The starting design is a 91-residue minibinder directed at a DinB family protein from the Bacteroidota/Chlorobiota group. All structures and binding outcomes here are computational predictions, not experimental measurements.

Target sequence: MKKSIYQSQLMFNMNERLFLNALEGLTDDQTRERLSDHNNPLIWIATHTVWARYNALTFLGQPAKNPFEGMFEKFKAYDPADKYPTLDVVKEEWKKASTLLKSALEAVTEEQLAADSPLKSPIGDFTNGGTIAFLAQHESYDIGQIGFLKKYYTSKAMAY

Starting binder: GSLELTLEYDKKFDEEAALDEVRELVENSDDIDPDNVQLELRRGDDSFTIDVTIYPDDDFFDDEDAAFFAFELQWDLFHEVKDIAIELKYR

Computed backbone of the complex, before any changes:
């Protein structure tokens, strides 16, 4: 067990279940609605969350083909003319990404985690372990937004 | 408040080309108004630095967007830069 990322691993593992719970009971039409012109639709957030897990694999040295490559690079914003995946595709790719991420986090060594990260975050720890913690934090934020929208559209809270 | 990303480059890189690349990445973002980001070039003896100062707002580009923007900007640049630093400046 790697002490430097233990809590981050717990967050990713819990988020694996929470992401799917946050999507339960939604229709594809609901995920494409917007609360305002100032918010992204749920499907954008969920697809971006999966995309980010695939990028985490690349950061950890275990790259896999990102099924949503091209959709979010260079800070690409929501475009209603774009074709976003169905919920079933998002759930399927999330499960694949989650299995791969669990393996990648188990494979990384304490020496690698303690090394200075080529990608820095404002979390205040510039090691690779710090970057992983930032990625877990960001994912949790996105799942919170999805859970809010799920309750809004379905009138039912996400399971924990 | 603001977030400052410091990008240090080896002098072998072209200063104007590097600055233009960073500016283009900012301008290609639909979530970011150019007024939310200020770029400053600083010259040293063996290196130069591009300071990216990011000013979140309380609408389209909030503090979380700024933090993630600063992180994702590095994906396009980290192979070119010699070192990166990031600092959150309190509001």
């Amino acid at each position: 067990m790697k002490k430097s990322i233990y809590q981050s691993q717990l967050m990713f593992n819990m988020n694996e279940r929470l992401f799917l719970n946050a999507l339960e009971g939604l229709t594809d039409d609901q995920t494409r609605e917007r609360l305002s012109d100032h918010n992204n639709p749920l499907i954008w957030i969920a697809t971006h969350t999966v995309w980010a897990r695939y990028n985490a694999l690349t950061f950890l040295g275990q790259p896999a083909k990102n099924p949503f490559e091209g959709m979010f690079e260079k800070f690409k914003a929501y475009d209603p003319a774009d074709k976003y995946p169905t919920l079933d595709v998002v759930k399927e790719e999330w499960k694949k990404a989650s299995t791969l991420l669990k393996s990648a986090l188990e494979a990384v060594t304490e020496e690698q985690l303690a090394a200075d990260s080529p990608l820095k975050s404002p979390i205040g720890d510039f090691t690779n372990g710090g970057t992983i913690a930032f990625l877990a934090q960001h994912e949790s934020y996105d799942i919170g937004q999805i859970g809010f929208l799920k309750k809004y559209y379905t009138s039912k809270a996400m399971a924990y | 408040g603001s977030l400052e990303l410091t990008l240090e480059y080896d002098k072998k890189f072209d200063e104007e080309a590097a600055l233009d690349e960073v500016r283009e990445l900012v301008e290609n973002s639909d979530d970011i108004d150019p007024d939310n980001v200020q770029l400053e070039l600083r010259r040293g003896d063996d290196s130069f630095t591009i300071d990216v100062t990011i000013y979140p707002d309380d609408d389209f580009f909030d503090d979380e967007d700024a933090a993630f923007f600063a992180f994702e900007l590095q994906w396009d640049l980290f192979h070119e830069v010699k070192d990166i630093a990031i600092e959150l400046k309190y509001r």

The binder's second helix supplies most of the interface. Its Phe71 lies among target Leu119, Thr131, Phe134 and Leu135, its Trp75 reaches target Asn55 and Phe59, and its Glu64 and Phe68 meet target His138. On one side, binder strand 5 runs along the target loop at Lys120 to Pro122. On the other, binder Leu25 and Phe69 meet target Lys74 and Phe75. Each step mutates the reference, the best design so far.

## Step 1: positions 60 and 74

Carrying Phe60Asn+Gln74Phe, the binder is predicted to be far weaker than the reference, and the model cannot place it reliably. The loop residue Phe60 rests against target Asp37 and His38, while Gln74 hydrogen-bonds to the backbone of target Lys120. Asparagine offers less surface and phenylalanine cannot make that bond, so either could be responsible.

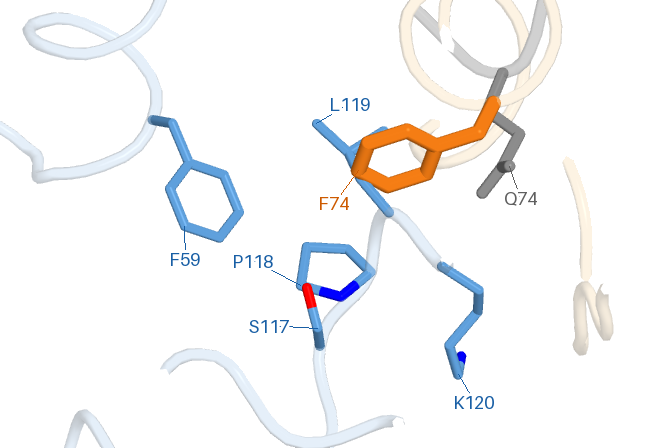
Gln74Phe overlaid on the reference pose near target Leu119 and Lys120, with the old side chain gray, the new one orange and target residues blue. Throughout, dashed lines are the polar contacts of just the one model drawn; a bond that most other predictions lack is treated as absent in the text.

## Step 2: positions 68 and 73

Within the binder, the Phe68Tyr+Leu73His change is predicted to decrease affinity sharply, leaving no dependable pose. Phe68 lies against target His48 and His138, and Leu73 grazes target Phe75. Both helix positions become more polar, which may be costly if the new groups find no partners.

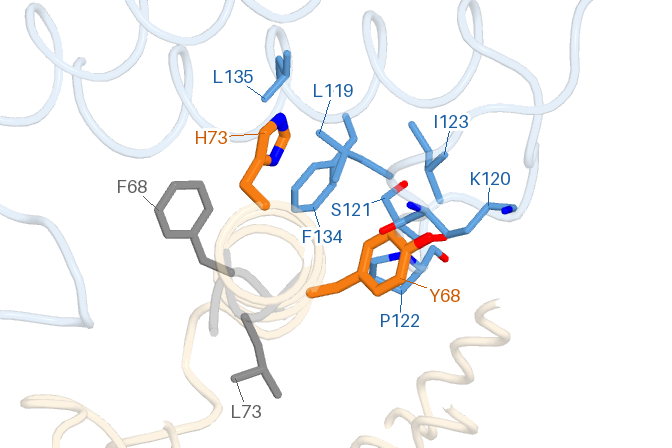
Phe68Tyr+Leu73His overlaid on the reference pose, with target Leu119 to Ile123, Phe134 and Leu135.

## Step 3: position 69

From what the model says, Phe69Leu likely diminishes binding greatly, and its placement is uncertain. Phe69, in helix 2, sits against target Phe75. Leucine is also hydrophobic, so the ring's size or flat shape probably matters.

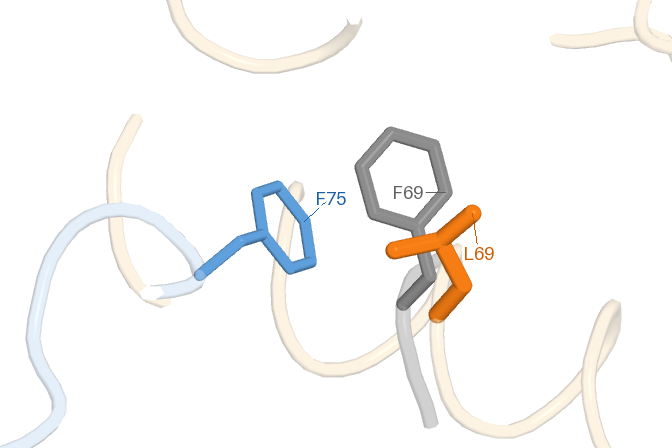
Phe69Leu beside target Phe75.

## Step 4: positions 68 and 85

If Phe68Leu+Ala85Phe is made, binding is expected to be much poorer. Leu68 loses target His48 and only brushes Phe134 and His138, and binder Glu64 loses its hydrogen bond to that last histidine. On strand 5, Ala85 skims target Phe126, but the larger Phe85 finds no lasting partner.

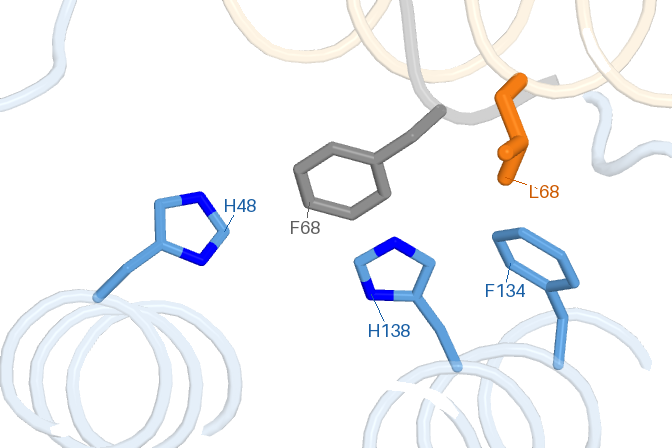
Phe68Leu with target His48, Phe134 and His138.

## Step 5: position 25

The Leu25Gln variant is predicted to bind about as strongly as the reference, which stays in place. Glutamine loosens this helix 1 contact with target Lys74, suggesting that close packing here contributes little.

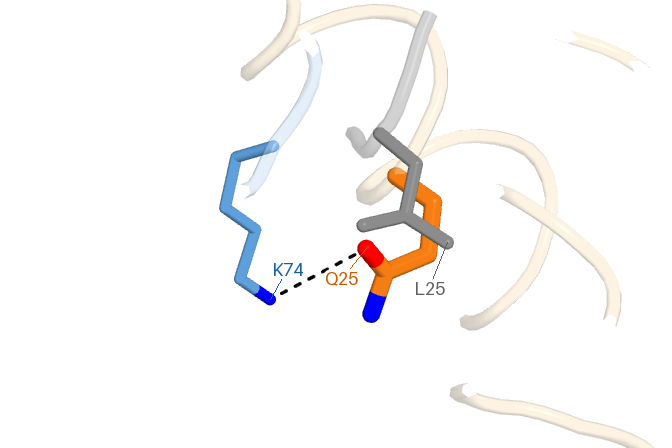
Leu25Gln beside target Lys74.

## Step 6: positions 64 and 68

Glu64Tyr+Phe68Val improves predicted binding and becomes the reference. Glu64 hydrogen-bonded to target His138 and touched Tyr141. Tyr64 lies against both, and also against target Gln137, to which it hydrogen-bonds. Val68 keeps target His138 but gives up His48, while binder Asp31 gains a hydrogen bond to target His38. The smaller valine may make room for a tyrosine suited to this polar, ring-rich patch, though neither mutation is tested alone.

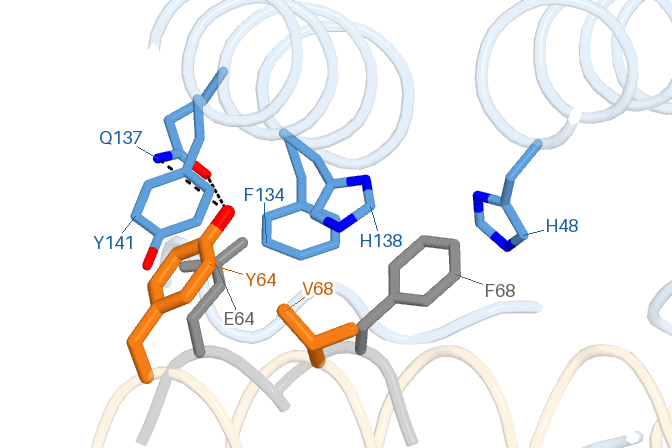
Glu64Tyr+Phe68Val with target His48, Gln137, His138 and Tyr141.

## Step 7: position 86

Carrying Ile86Ser, the binder is expected to be weaker than the reference. On strand 5, Ile86 covers target Lys120, Pro122 and Phe126. Serine instead hydrogen-bonds to the backbone of target Pro118 and, through its own backbone, to Lys120. These bonds apparently cannot replace the nonpolar packing, and binder Tyr64 also loses target Gln137.

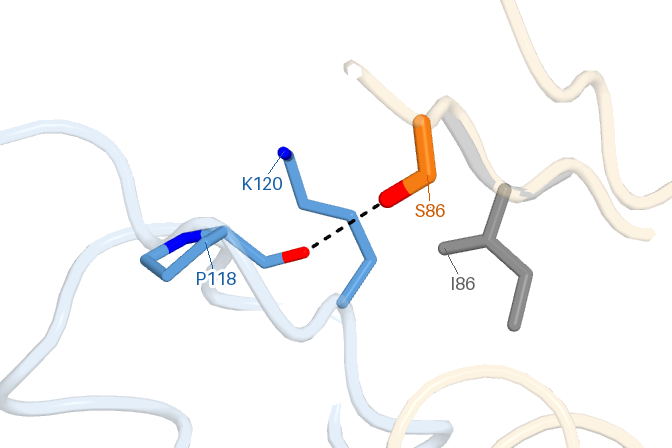
Ile86Ser with target Pro118 and Lys120, the old binder overlaid on the new pose.

## Step 8: positions 76 and 86

The Asp76Glu+Ile86Pro change leaves predicted affinity about the same and is not kept. Glu76, in helix 2, retains the aspartate's hydrogen bond to the backbone of target Lys74 and also reaches Glu73. Pro86 lies against target Pro118 and Lys120, leaving Phe126 to binder Leu88. Gains and losses may cancel.

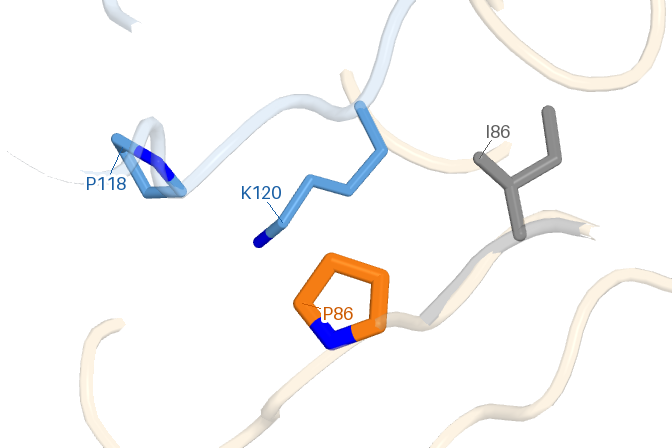
Ile86Pro with target Pro118 and Lys120, the old binder overlaid on the new pose.

## Step 9: positions 25 and 84

According to the model, Leu25Met+Ile84Ala likely diminishes binding. Methionine keeps the leucine's contacts with target Lys74 and Phe75. Ala84 loses both the isoleucine's close fit against target Lys120 and its backbone hydrogen bond. A loosened strand is the likelier cause, although the pair is not separated.

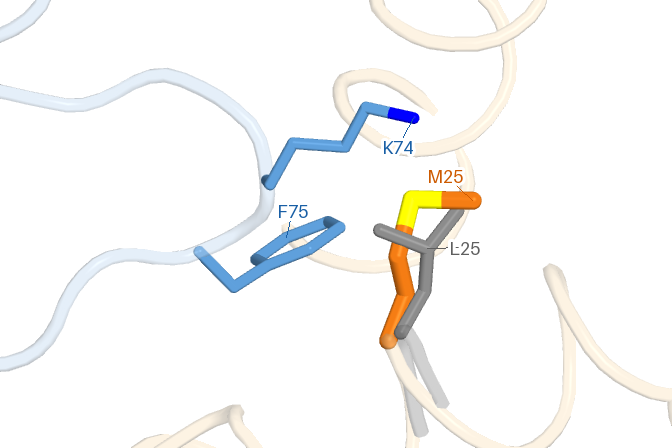
Leu25Met with target Lys74 and Phe75.

## Step 10: positions 60 and 71

If Phe60Ile+Phe71Leu is made, binding is predicted to be far poorer. Ile60 still meets target His38. Leu71 keeps target Phe134 but loses Leu119, Pro122, Thr131 and Leu135, suggesting that it underfills this largely hydrophobic pocket.

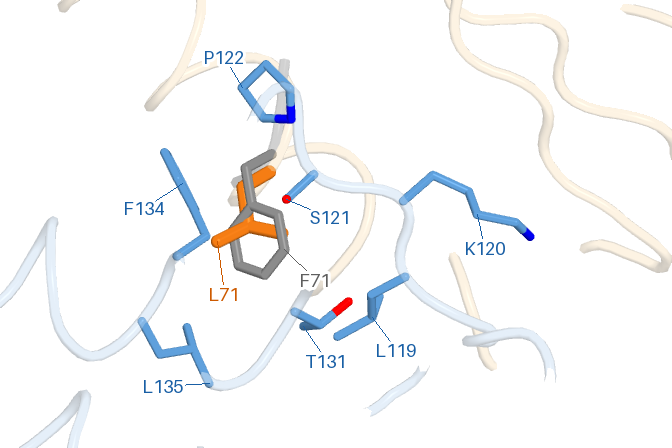
Phe71Leu among target Leu119, Pro122, Thr131, Phe134 and Leu135.

## Step 11: positions 25 and 60

The Leu25Lys+Phe60Met variant is expected to bind less strongly than the reference. Lys25 lets go of target Lys74 and Phe75, perhaps through repulsion between the lysines. Met60 keeps target His38 and adds Asn39, but the whole pose shifts, making the cause hard to assign.

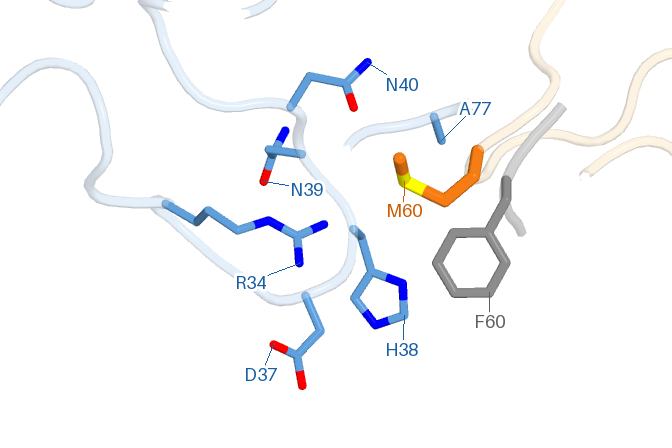
Phe60Met near target His38 and Asn39, the old binder overlaid on the new pose.

## Step 12: position 71

Phe71His severely impairs predicted binding. Histidine still touches target Leu119, Phe134 and Leu135 but loses Pro122 and Thr131. A smaller, polar ring seems a poor match for this pocket.

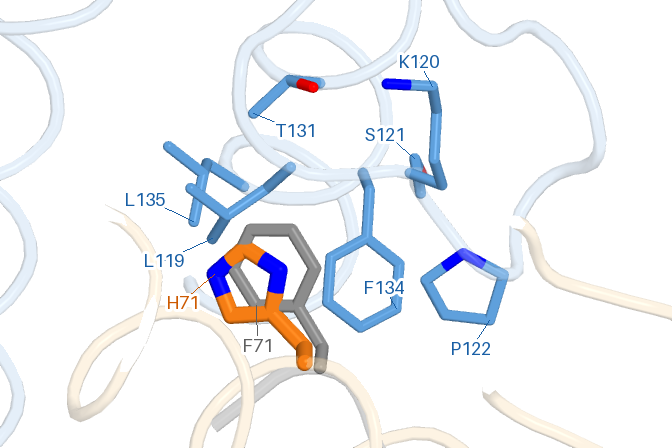
Phe71His among target Leu119, Pro122, Thr131, Phe134 and Leu135.

## Step 13: position 76

Carrying Asp76Glu alone, the binder is predicted to be stronger, and it becomes the reference. Both residues touch target Lys74 and hydrogen-bond to its backbone, so the contacts do not explain the gain. The longer reach or greater helix propensity of glutamate may help. In hindsight, Ile86Pro probably offset this benefit in step 8.

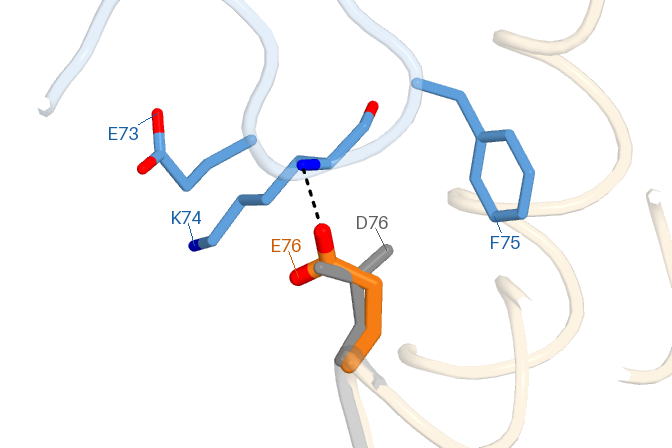
Asp76Glu with target Glu73, Lys74 and Phe75.

## Step 14: position 67

The Ala67Gly change is predicted to decrease affinity. The alanine's methyl group rests on target Pro122, which glycine hardly reaches. Glycine may also make helix 2 less stable.

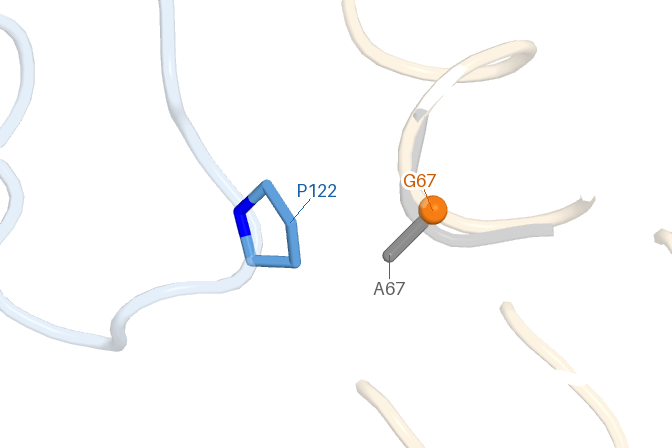
Ala67Gly beside target Pro122.

## Step 15: positions 73 and 86

From what the model says, Leu73Lys+Ile86Lys likely diminishes binding greatly, and no trustworthy pose emerges. In the reference, Leu73 now lies against target Phe75, and Ile86 against target Lys120, Pro122 and Phe126. Both mutations bring positive charge to mostly nonpolar contacts near target lysines, so either could be at fault.

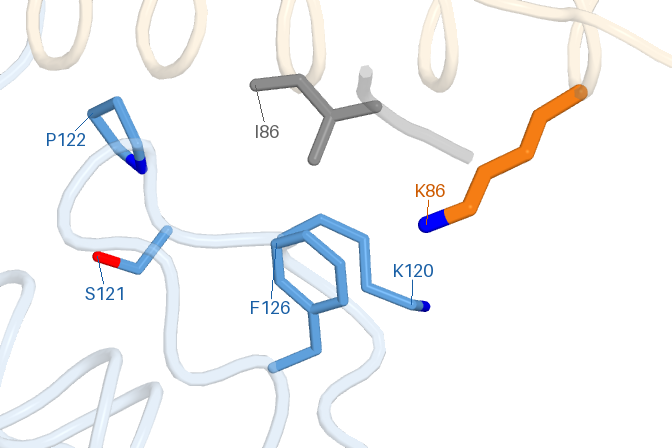
Ile86Lys overlaid on the reference pose near target Lys120, Pro122 and Phe126.

## Step 16: positions 30 and 45

If Asp30Glu+Asp45Lys is made, binding is expected to be poorer. Of these loop residues, Glu30 fits more closely against target Ala77, while position 45 has no lasting target contact before or after. Binder Asp31 stops packing against target His38, but the contacts offer no clear explanation.

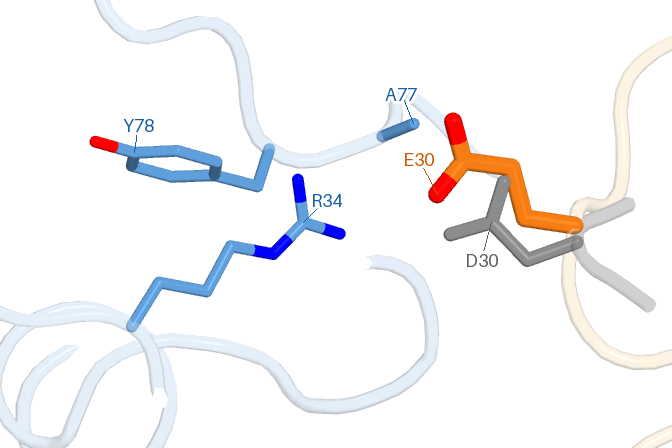
Asp30Glu with target Arg34, Ala77 and Tyr78.

## Step 17: position 86

The Ile86Ser variant, now made from the reference carrying Glu76, is predicted to bind much less strongly. As in step 7, serine trades nonpolar packing for hydrogen bonds to target Pro118 and Lys120. Binder Asp31 and Phe60 also lose target His38, which may account for the larger drop.

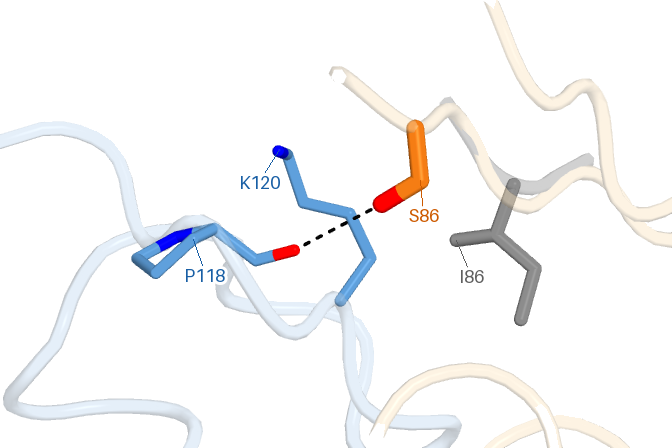
Ile86Ser with target Pro118 and Lys120, the old binder overlaid on the new pose.

## The final design

The best design carries Glu64Tyr+Phe68Val+Asp76Glu. It is predicted to bind far better than the starting design, and the model is confident of its interface.

Final binder: GSLELTLEYDKKFDEEAALDEVRELVENSDDIDPDNVQLELRRGDDSFTIDVTIYPDDDFFDDYDAAVFAFELQWELFHEVKDIAIELKYR

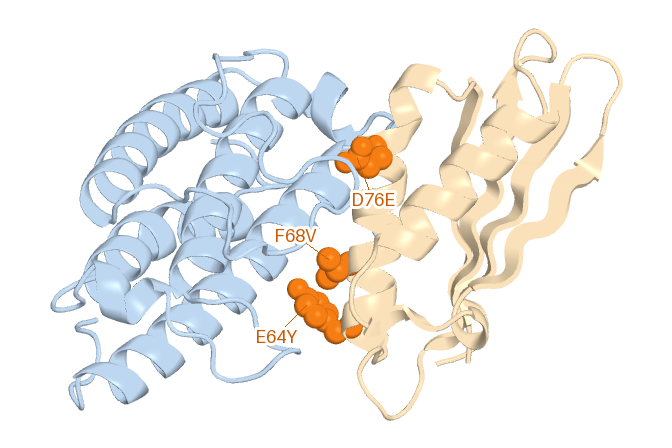
The final complex, with the target pale blue, the binder pale orange and the side chains that differ from the start as orange spheres.

## What this target wants

The predictions favor a helix with phenylalanine at binder position 71, filling the pocket around target Leu119, Phe134 and Leu135, and another phenylalanine at 69 against target Phe75. They favor Tyr64 together with Val68 at target Gln137, His138 and Tyr141, glutamate at 76 beside target Lys74, and alanine over glycine at 67 against target Pro122.

Along the target's Lys120 loop, the best design keeps nonpolar Ile84 and Ile86, with hydrogen bonds from the Ile84 backbone and from Gln74. It also keeps Phe60 and Leu73. The evidence for positions 60, 73, 74 and 84 comes only from paired mutations, and Trp75 is untested despite its place at the interface. Position 25 tolerates glutamine.

The predictions argue against shrinking the rings at 69 and 71, against trading the packing at 86 for serine's hydrogen bonds and, more tentatively, against putting lysine near target Lys74 or Lys120.